The target is an HPt domain-containing protein from Chloroflexota, or possibly one domain of it, with the sequence MEEQAIIDMPTYNELKELMGADFAVELIDTYNIETGALIEQLGQALTSGDVAVFGRCAHSIKSSSASLGALALSQQARELEMMGKANDLTGAGQKVEKLETDFLLVKQFLEELRNEP

The binder is a nanobody, numbered sequentially along its chain rather than by an antibody scheme, and it starts as QVQLQESGGGLVQAGGSLRLSCAASGTIEDIIFAGWYRQAPGKEREFVATIFIGVLAFYADSVKGRFTISRDNAKNTVYLQMNSLKPEDTAVYYCAVWQINEGGGPPLEWYWGQGTQVTVSS

In silico complex, binder last:
């Protein structure tokens, strides 16, 4: 199967090779918890109109997702970050909902990767 | 393109301290990891320490409690404070960063320094 994966495996494997398997497991566990919290904060910032917090959360989600090879999710977060930088959250609600849905898929896939030797 | 300039290596007695610096320059976009690796003669390169997105530090077991990584975001510089040095810490120490590229080319790239020698005499 050669469709684009939820995780870009060359990116993930490079991280694992350079940093070690123990680090990759620790990063996955940290990522799943912290990114879940960041997405929750992102949604709260959207509701309150807090553009600065919205942008910072999106930035953190972008960077963390890229580090593990979740490149599509990282790009979604980048789009949200740009909306925060533009001080215009018009239409962000649908993008945040998609980010939440896709993060759950990323989280599930990473949990499978972390459990393999 | 990112250039890394390492400094702070040298010869030190066992029990002593050194502070390594790694200054990043060039096209700095979004550095996700900055860290240190080392390679002793006849051994494979091994992980020493990394700092994730400037906040979360990770250490190899062999250096935990003795080495401290930190980052100065204003200077795009990462530091490795090495205390209680042992002869087995003798190695070439390499700085590495991993950043998101927003232009053409790969979305993520690793950049490596040339290495700095640390020698710990007994």
């Amino acid at each position: 199967m050669e469709e684009q994966a939820i995780i870009d495996m060359p990116t993930y494997n490079e991280l694992k090779e350079l940093m070690g398997a123990d680090f990759a497991v620790e990063l996955i566990d940290t990522y799943n918890i912290e990114t879940g919290a960041l997405i929750e904060q992102l949604g709260q910032a959207l509701t309150s109109g807090d553009v600065a917090v919205f942008g910072r959360c999106a930035h953190s989600i972008k960077s963390s997702s890229a580090s593990l090879g979740a490149l599509a999710l990282s790009q979604q977060a980048r789009e949200l970050e740009m909306m925060g930088k533009a001080n215009d959250l018009t239409g962000a609600g649908q993008k945040v909902e998609k980010l939440e849905t896709d993060f759950l898929l990323v989280k599930q896939f990473l949990e499978e990767l972390r459990n393999e030797p | 393109q990112v250039q890394l300039q390492e400094s702070g290596g040298g010869l030190v007695q066992a029990g002593g301290s050194l502070r390594l610096s790694c200054a990043a320059s060039g096209t700095i976009e979004d550095i996700i990891f900055a860290g240190w690796y080392r390679q002793a003669p006849g051994k494979e390169r091994e992980f020493v320490a990394t700092i994730f997105i400037g906040v979360l530090a990770f250490y190899a077991d062999s250096v935990k409690g003795r080495f401290t990584i930190s980052r100065d975001n204003a200077k795009n510089t990462v530091y490795l404070q090495m205390n209680s040095l042992k002869p087995e810490d003798t190695a070439v120490y390499y700085c590495a960063v991993w950043q998101i590229n927003e232009g053409g080319g790969p979305p993520l790239e690793w950049y490596w320094g040339q290495g700095t020698q640390v020698t710990v005499s007994s």

The site on the target is almost entirely helical. It takes in a stretch from Thr11 to Glu34, which mixes hydrophobic and acidic side chains, a serine-rich stretch from His59 to Leu68, and Leu71, Ser74 and Arg78, along with Asp8 in a loop. All structures and outcomes here are computed predictions, not measurements. Each trial makes one substitution in the baseline, the best design up to that point.

The starting design cannot be placed on the target with confidence, so Trp98, in the binder's CDR3, has no known partners. What consequence does Trp98Arg have for binding? Predicted binding becomes stronger, and the variant becomes the baseline. Arg98 forms a salt bridge with the target's Glu14. A flexible, positive side chain suits an acidic neighbor, but removing the bulky tryptophan ring may matter as much as adding the charge.

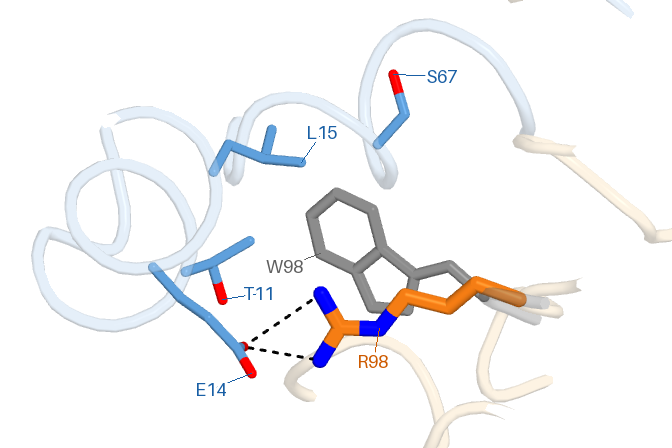
Trp98Arg, with the old side chain in gray, the new one in orange and the target's Thr11, Glu14, Leu15 and Ser67 in blue. These views use one predicted model apiece and draw its polar contacts as dashes; a bond that most other predictions lack is treated as absent in the text.

Thr50, in CDR2, rests against the target's Met19 and Phe23. Could you tell me whether Thr50Leu loses or gains affinity relative to the baseline? Neither is predicted, so Thr50 stays. Leucine keeps the contact with Met19 but loses Phe23, which suggests that a greasier side chain adds little unless it also packs more fully.

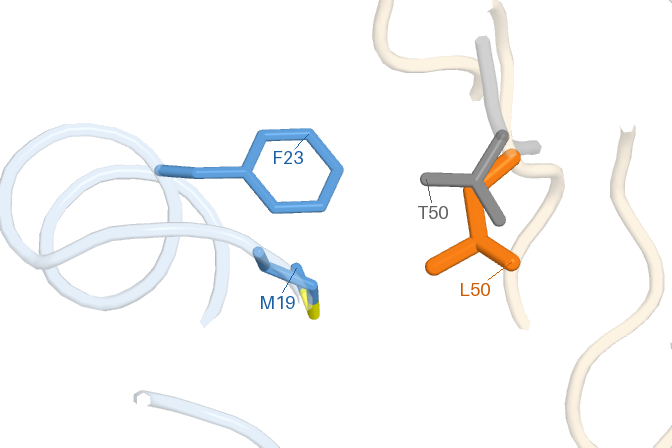
Thr50Leu beside the target's Met19 and Phe23.

Glu102, in CDR3, forms a salt bridge with the target's Lys62 and a backbone hydrogen bond with its Arg78. Does Glu102Lys leave the target bound more firmly? No, the modelled hold is about as firm, and Glu102 is kept. Lys102 finds no lasting partner. Since reversing the charge costs nothing evident, those polar links probably contribute little, as is common where water competes for charged groups.

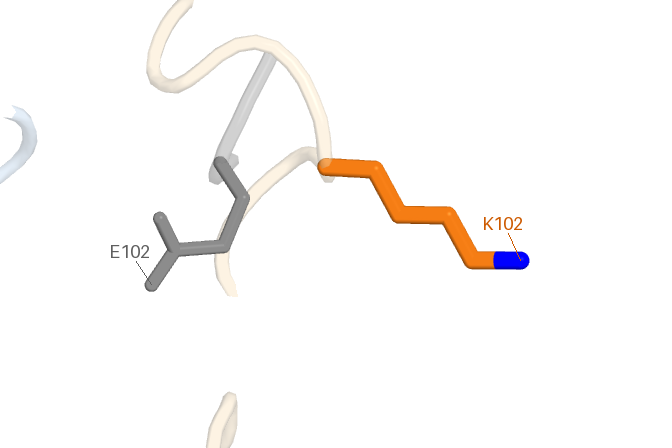
Glu102Lys, with the old binder laid onto the new pose and no target residue near enough to draw.

Phe58, in CDR2, lies against the target's Asp22, Phe23 and Glu26. If Phe58Trp were the only difference from the baseline, would binding remain the same? Yes, it is expected to stay about the same, and the baseline stands. Tryptophan touches the same residues, but the pose shifts. The binder's Phe33 comes away from the target's Leu27 and Ser67, and Glu102 loses its hydrogen bond to Arg78. The larger ring seems to be accommodated without adding anything.

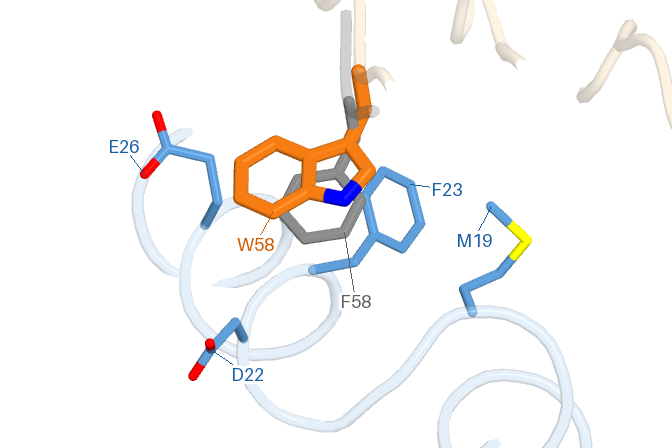
Phe58Trp with the target's Met19, Asp22, Phe23 and Glu26.

Gly104, in CDR3, only grazes the target's Gln75. What is the predicted effect of Gly104Glu on binding? None, so glycine stays. The glutamate makes no persistent contact. Nearby, the binder's Glu102 exchanges its backbone hydrogen bond to the target's Arg78 for packing and a salt bridge, while Pro107 moves from the target's Thr11 to Leu71. This part of the loop appears to have several equivalent arrangements.

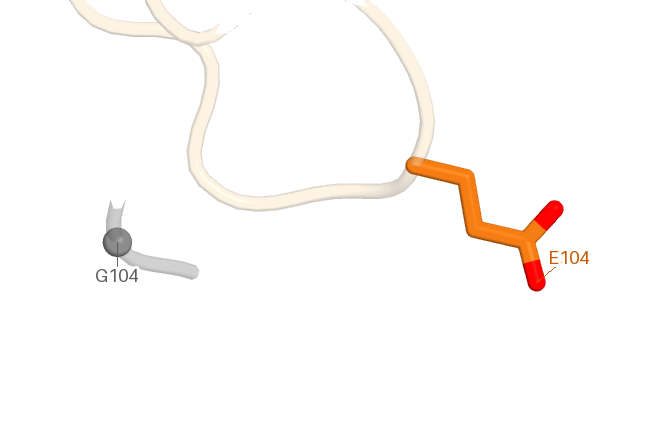
Gly104Glu, with the old binder laid onto the new pose and no target residue in drawing range.

Ile53, in CDR2, just brushes the target's Ser64. What does Ile53Val do to binding? Computed binding is essentially unchanged, and the substitution is not kept. Valine, one methyl group smaller, brushes Ser64 in the same way, so that group was probably doing little.

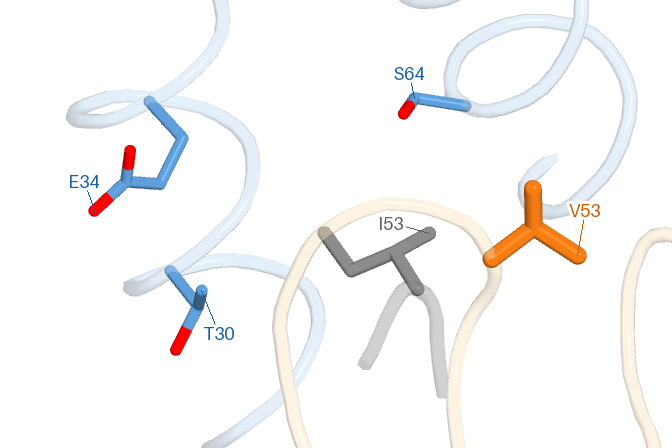
Ile53Val near the target's Thr30, Glu34 and Ser64.

Starting again from Ile53 and its light touch on the target's Ser64, does Ile53Thr lose or gain affinity? The prediction is neither gain nor loss, and Ile53 remains. Threonine has much the shape of valine but carries a hydroxyl, and it too only skims Ser64. Among these β-branched residues, polarity seems to make little difference.

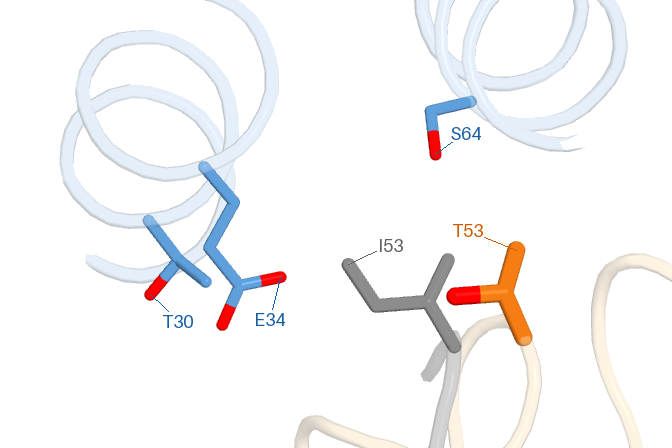
Ile53Thr near the target's Thr30, Glu34 and Ser64.

The binder's Phe58 still sits on the target's Asp22, Phe23 and Glu26. I'm curious: does Phe58Arg hold the target more firmly than the baseline does? No, it is predicted to hold less firmly, and it is dropped. The variant has no reliable pose, so its contacts cannot be read. Although the acidic neighbors might seem to invite arginine, the position probably needs a nonpolar side chain against the target's helix.

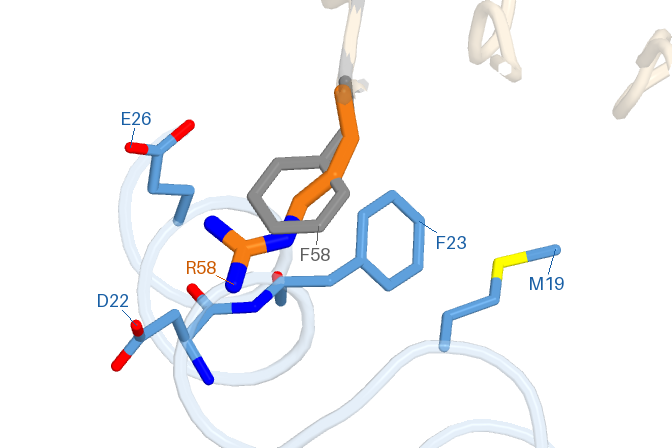
Phe58Arg laid onto the earlier design's pose, with the target's Met19, Asp22, Phe23 and Glu26.

Ile32, in CDR1, packs against the target's Ser63 and Ser67. With Ile32Gly as the only change, would binding remain the same? Yes, roughly so in the prediction, and Ile32 is retained. Glycine keeps only a faint contact with Ser67. Elsewhere the binder's Leu56, Phe58 and Trp112 pick up the target's Glu34, Thr30 and Leu18, respectively, while Thr50 leaves Met19. That resettling may make up for the missing side chain.

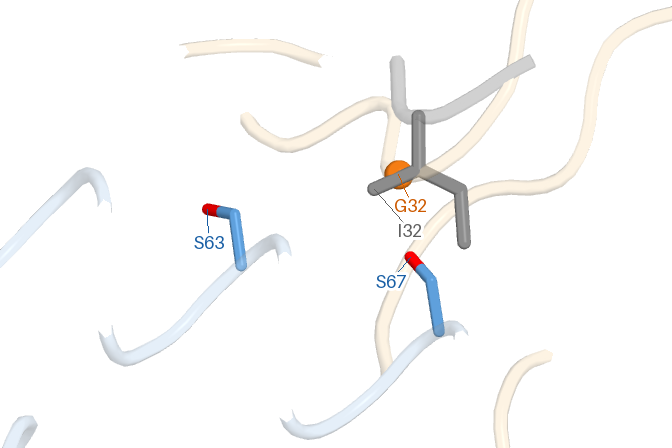
Ile32Gly against the target's Ser63 and Ser67.

The binder's Arg98 is paired with the target's Glu14. What verdict describes the predicted effect of Arg98Thr? None, and arginine stays. Threonine has no regular contact with the target. The binder's Asp30 gains packing on the target's His59 and a hydrogen bond to Ser63, and Glu102 swaps its hydrogen bond to Arg78 for a salt bridge, while Phe52 loses Ser67. The Glu14 pairing thus looks replaceable, which hints that much of the earlier gain came from removing tryptophan.

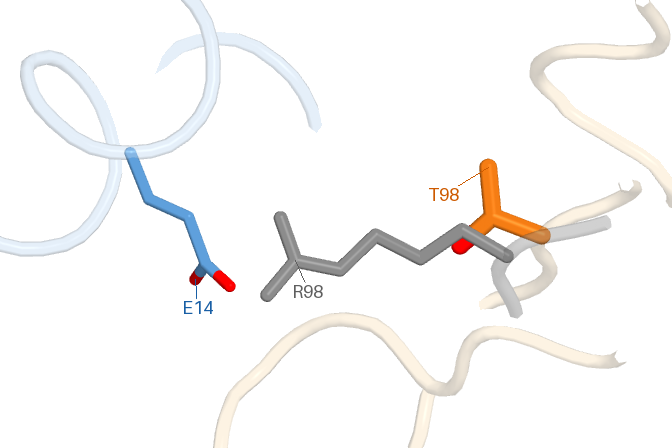
Arg98Thr beside the target's Glu14.

What consequence does Arg98Lys have, given the same starting salt bridge to the target's Glu14? Modelled binding is about unchanged, so Arg98 is kept. Lysine forms the salt bridge too, suggesting that arginine's guanidinium group offers no special advantage here.

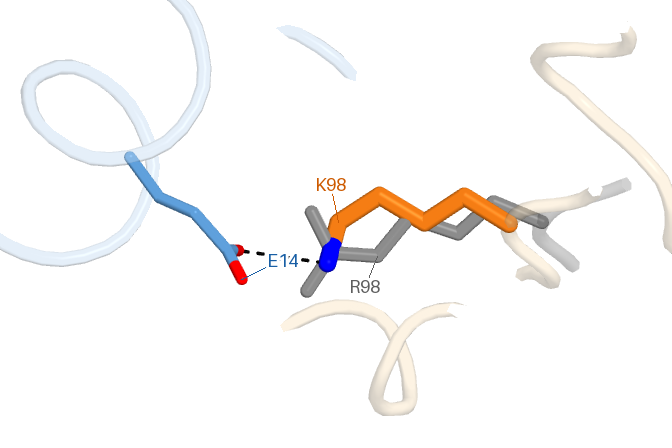
Arg98Lys beside the target's Glu14.

Ile100, in CDR3, leans on the target's Lys62 and Ala66. Could you say whether Ile100Val loses or gains affinity? Neither is expected, and the baseline is unaltered. The shorter valine packs on the target's Ser63 instead, apparently trading one modest resting place on this helix for another.

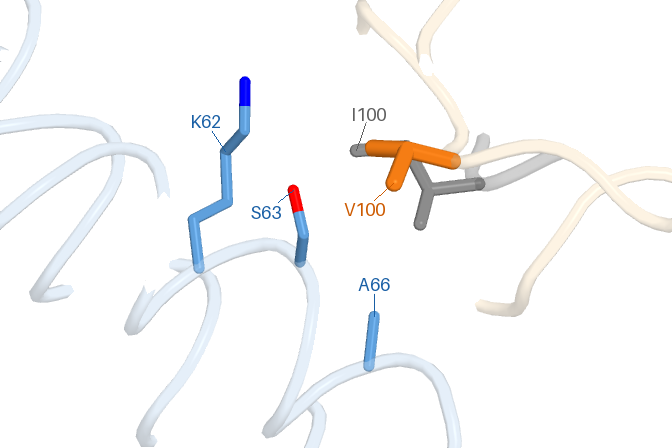
Ile100Val with the target's Lys62, Ser63 and Ala66.

The binder's Gly104 still makes only a glancing contact with the target's Gln75. Is the target bound more firmly with Gly104Ala? No, about as firmly by prediction, so glycine remains. Alanine has no stable partner. The binder's Glu102 gains a salt bridge with the target's Arg78, and Pro107 leaves Thr11. As with glutamate, the side chain at 104 probably sits outside the interface.

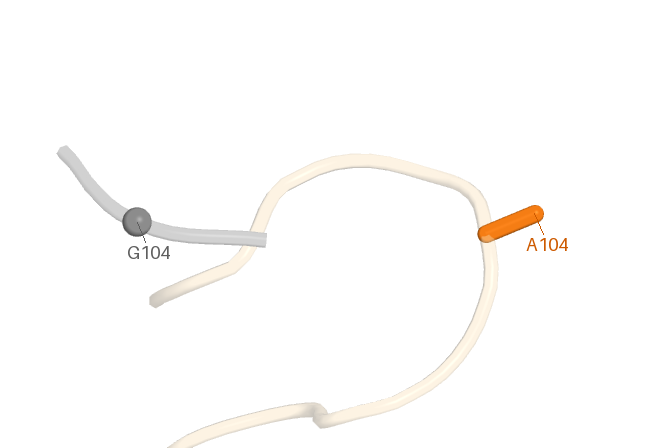
Gly104Ala, with the old binder laid onto the new pose and no target residue close enough to show.

If Phe58Leu alone replaced the binder's ring against the target's Asp22, Phe23 and Glu26, would binding remain the same? No, it is predicted to increase, and this variant becomes the baseline, keeping Arg98. Leu58 packs on the target's Glu26 and Leu27. The binder's Ile32 also reaches the target's Ala66, Trp110 reaches Leu15, and Glu102 forms a salt bridge with Arg78. Leucine preserves the nonpolar character that arginine lacked, and being smaller than either ring, it may let the whole face seat better.

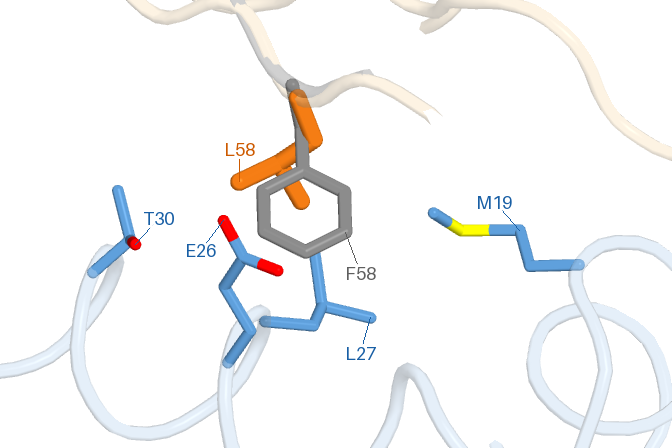
Phe58Leu, with the old binder laid onto the new pose, near the target's Met19, Glu26, Leu27 and Thr30.

The binder's Ile32 now packs on the target's Ser63, Ala66 and Ser67, with a backbone hydrogen bond to Ser67. How would you sum up the predicted effect of Ile32Leu? Decline, and a large one, so Ile32 stays. Leucine still touches Ser63 and Ser67 but loses Ala66 and the hydrogen bond. The binder's Trp110 leaves the target's Leu15, while Leu58 gains Phe23. Glycine was tolerated here on the earlier baseline, so the likely trouble is an ill-fitting shape: leucine branches farther from the backbone and may sit awkwardly against the helix.

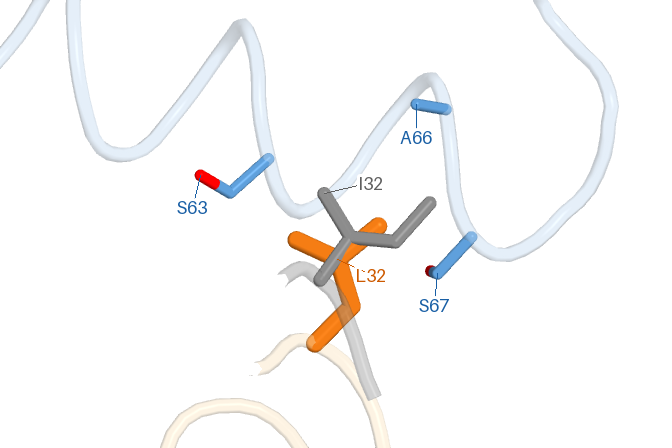
Ile32Leu against the target's Ser63, Ala66 and Ser67.

Pro106, in CDR3, rests on the target's Leu71. What does Pro106Tyr mean for binding? Predicted binding becomes weaker, and proline is kept. Tyrosine finds no consistent contact. The binder's Leu108 and Trp110 gain the target's Ala66 and Glu14, respectively, but Ile53 loses Ser64. Proline probably supplied both a small hydrophobic contact and a backbone restraint that helped shape the loop.

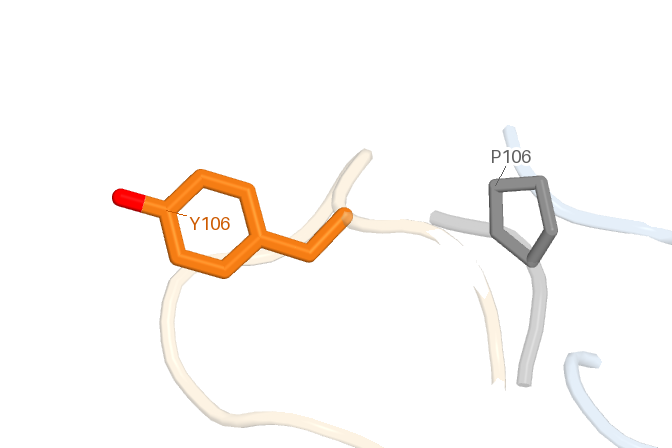
Pro106Tyr, with the old binder laid onto the new pose and no target residue near enough to draw.

Leu108, also in CDR3, has no sustained contact with the target. Would you tell me whether Leu108Val loses or gains affinity? It gains predicted affinity and joins Arg98 and Leu58 in the baseline. Val108 packs on the target's Thr11 and Ala66. In CDR1, the binder's Glu29 now packs on the target's His59 and pairs with Lys62, which Asp30 and Glu102 release, and Ile32 moves from Ala66 to Ser64. A short, β-branched side chain may nestle between these helices where leucine could not settle.

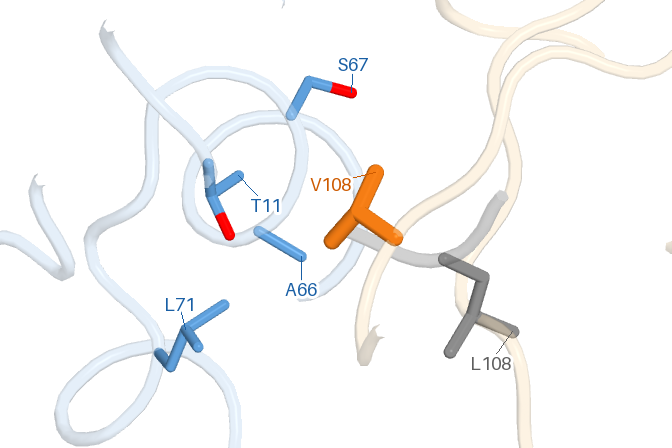
Leu108Val, with the old binder laid onto the new pose, near the target's Thr11, Ala66, Ser67 and Leu71.

Leu56, in CDR2, lies across the target's Glu26, Leu27 and Thr30. Does Leu56Phe leave the target bound more firmly? No, far less firmly in the prediction, and Leu56 stays. The ring contacts Thr30 and Glu34, farther along the helix, and the pose shifts. The binder's Glu29 loses the target's His59 and Lys62, and Ile32 loses Ser64. New CDR3 contacts, of Glu102 with the target's Arg78, Pro106 with Leu71 and Pro107 with Thr11, do not compensate. The ring is probably too bulky for leucine's place and pushes the binder out of position.

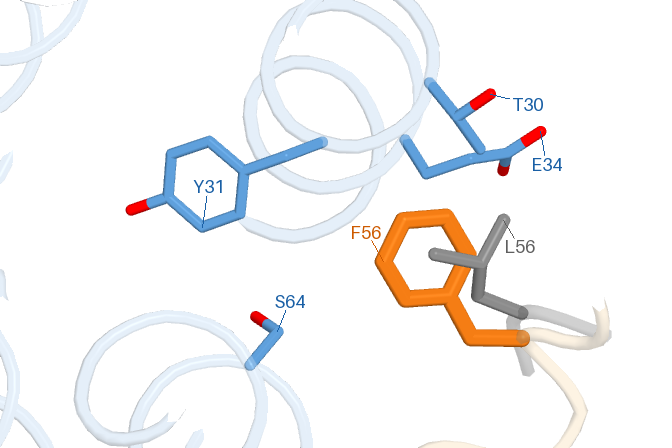
Leu56Phe, with the old binder laid onto the new pose, near the target's Thr30, Tyr31, Glu34 and Ser64.

The best design overall carries Trp98Arg, Phe58Leu and Leu108Val. It is predicted to bind far better than the starting design, with moderate confidence in the modelled interface, and its sequence is QVQLQESGGGLVQAGGSLRLSCAASGTIEDIIFAGWYRQAPGKEREFVATIFIGVLALYADSVKGRFTISRDNAKNTVYLQMNSLKPEDTAVYYCAVRQINEGGGPPVEWYWGQGTQVTVSS

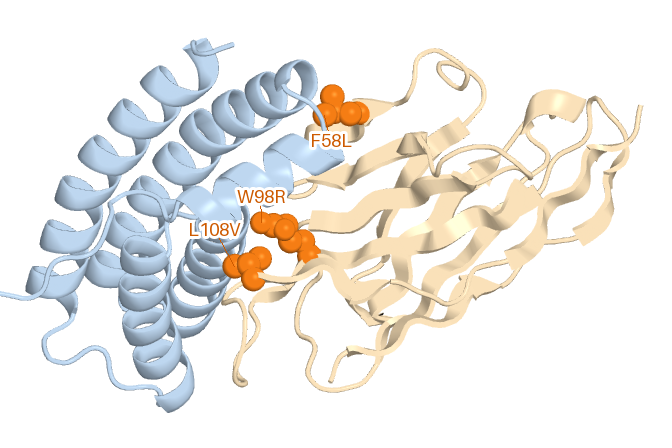
The final complex, with the target in pale blue, the binder in pale orange and the side chains that differ from the start as orange spheres.

What, then, does this target want from a binder? The predictions favor a broad, mostly nonpolar face fitted closely to its helices. The binder's Phe33 and Phe52 both meet the target's Leu27, with Phe33 extending to Leu15 and Ser67, and Phe52 to Thr30, Tyr31 and Ser64. The binder's Tyr37, Trp110 and Trp112 gather on the target's Leu18, and Phe47 meets Phe23. None of these aromatic residues was varied, so their importance is inferred from contacts alone.

Among the tested binder positions, the predictions favor leucine at 56 and 58, along the target's helix from Phe23 to Thr30, and valine at 108, between its Thr11 and Ala66. They also favor keeping isoleucine at 32, against the serine-rich stretch, and proline at 106. At 98, arginine pairs with the target's Glu14 and in the final design also packs on Leu15 and Ser67 and hydrogen-bonds to the backbone of Thr11 and Ser67, though lysine and threonine did about as well when tried. Positions 50, 53, 100, 102 and 104 tolerated their substitutions without benefit. The choices to avoid are tryptophan at 98, arginine at 58, tyrosine at 106 and, above all, leucine at 32 and phenylalanine at 56. On this surface, predicted binding seems to depend more on side-chain shape than on added bulk or any single salt bridge.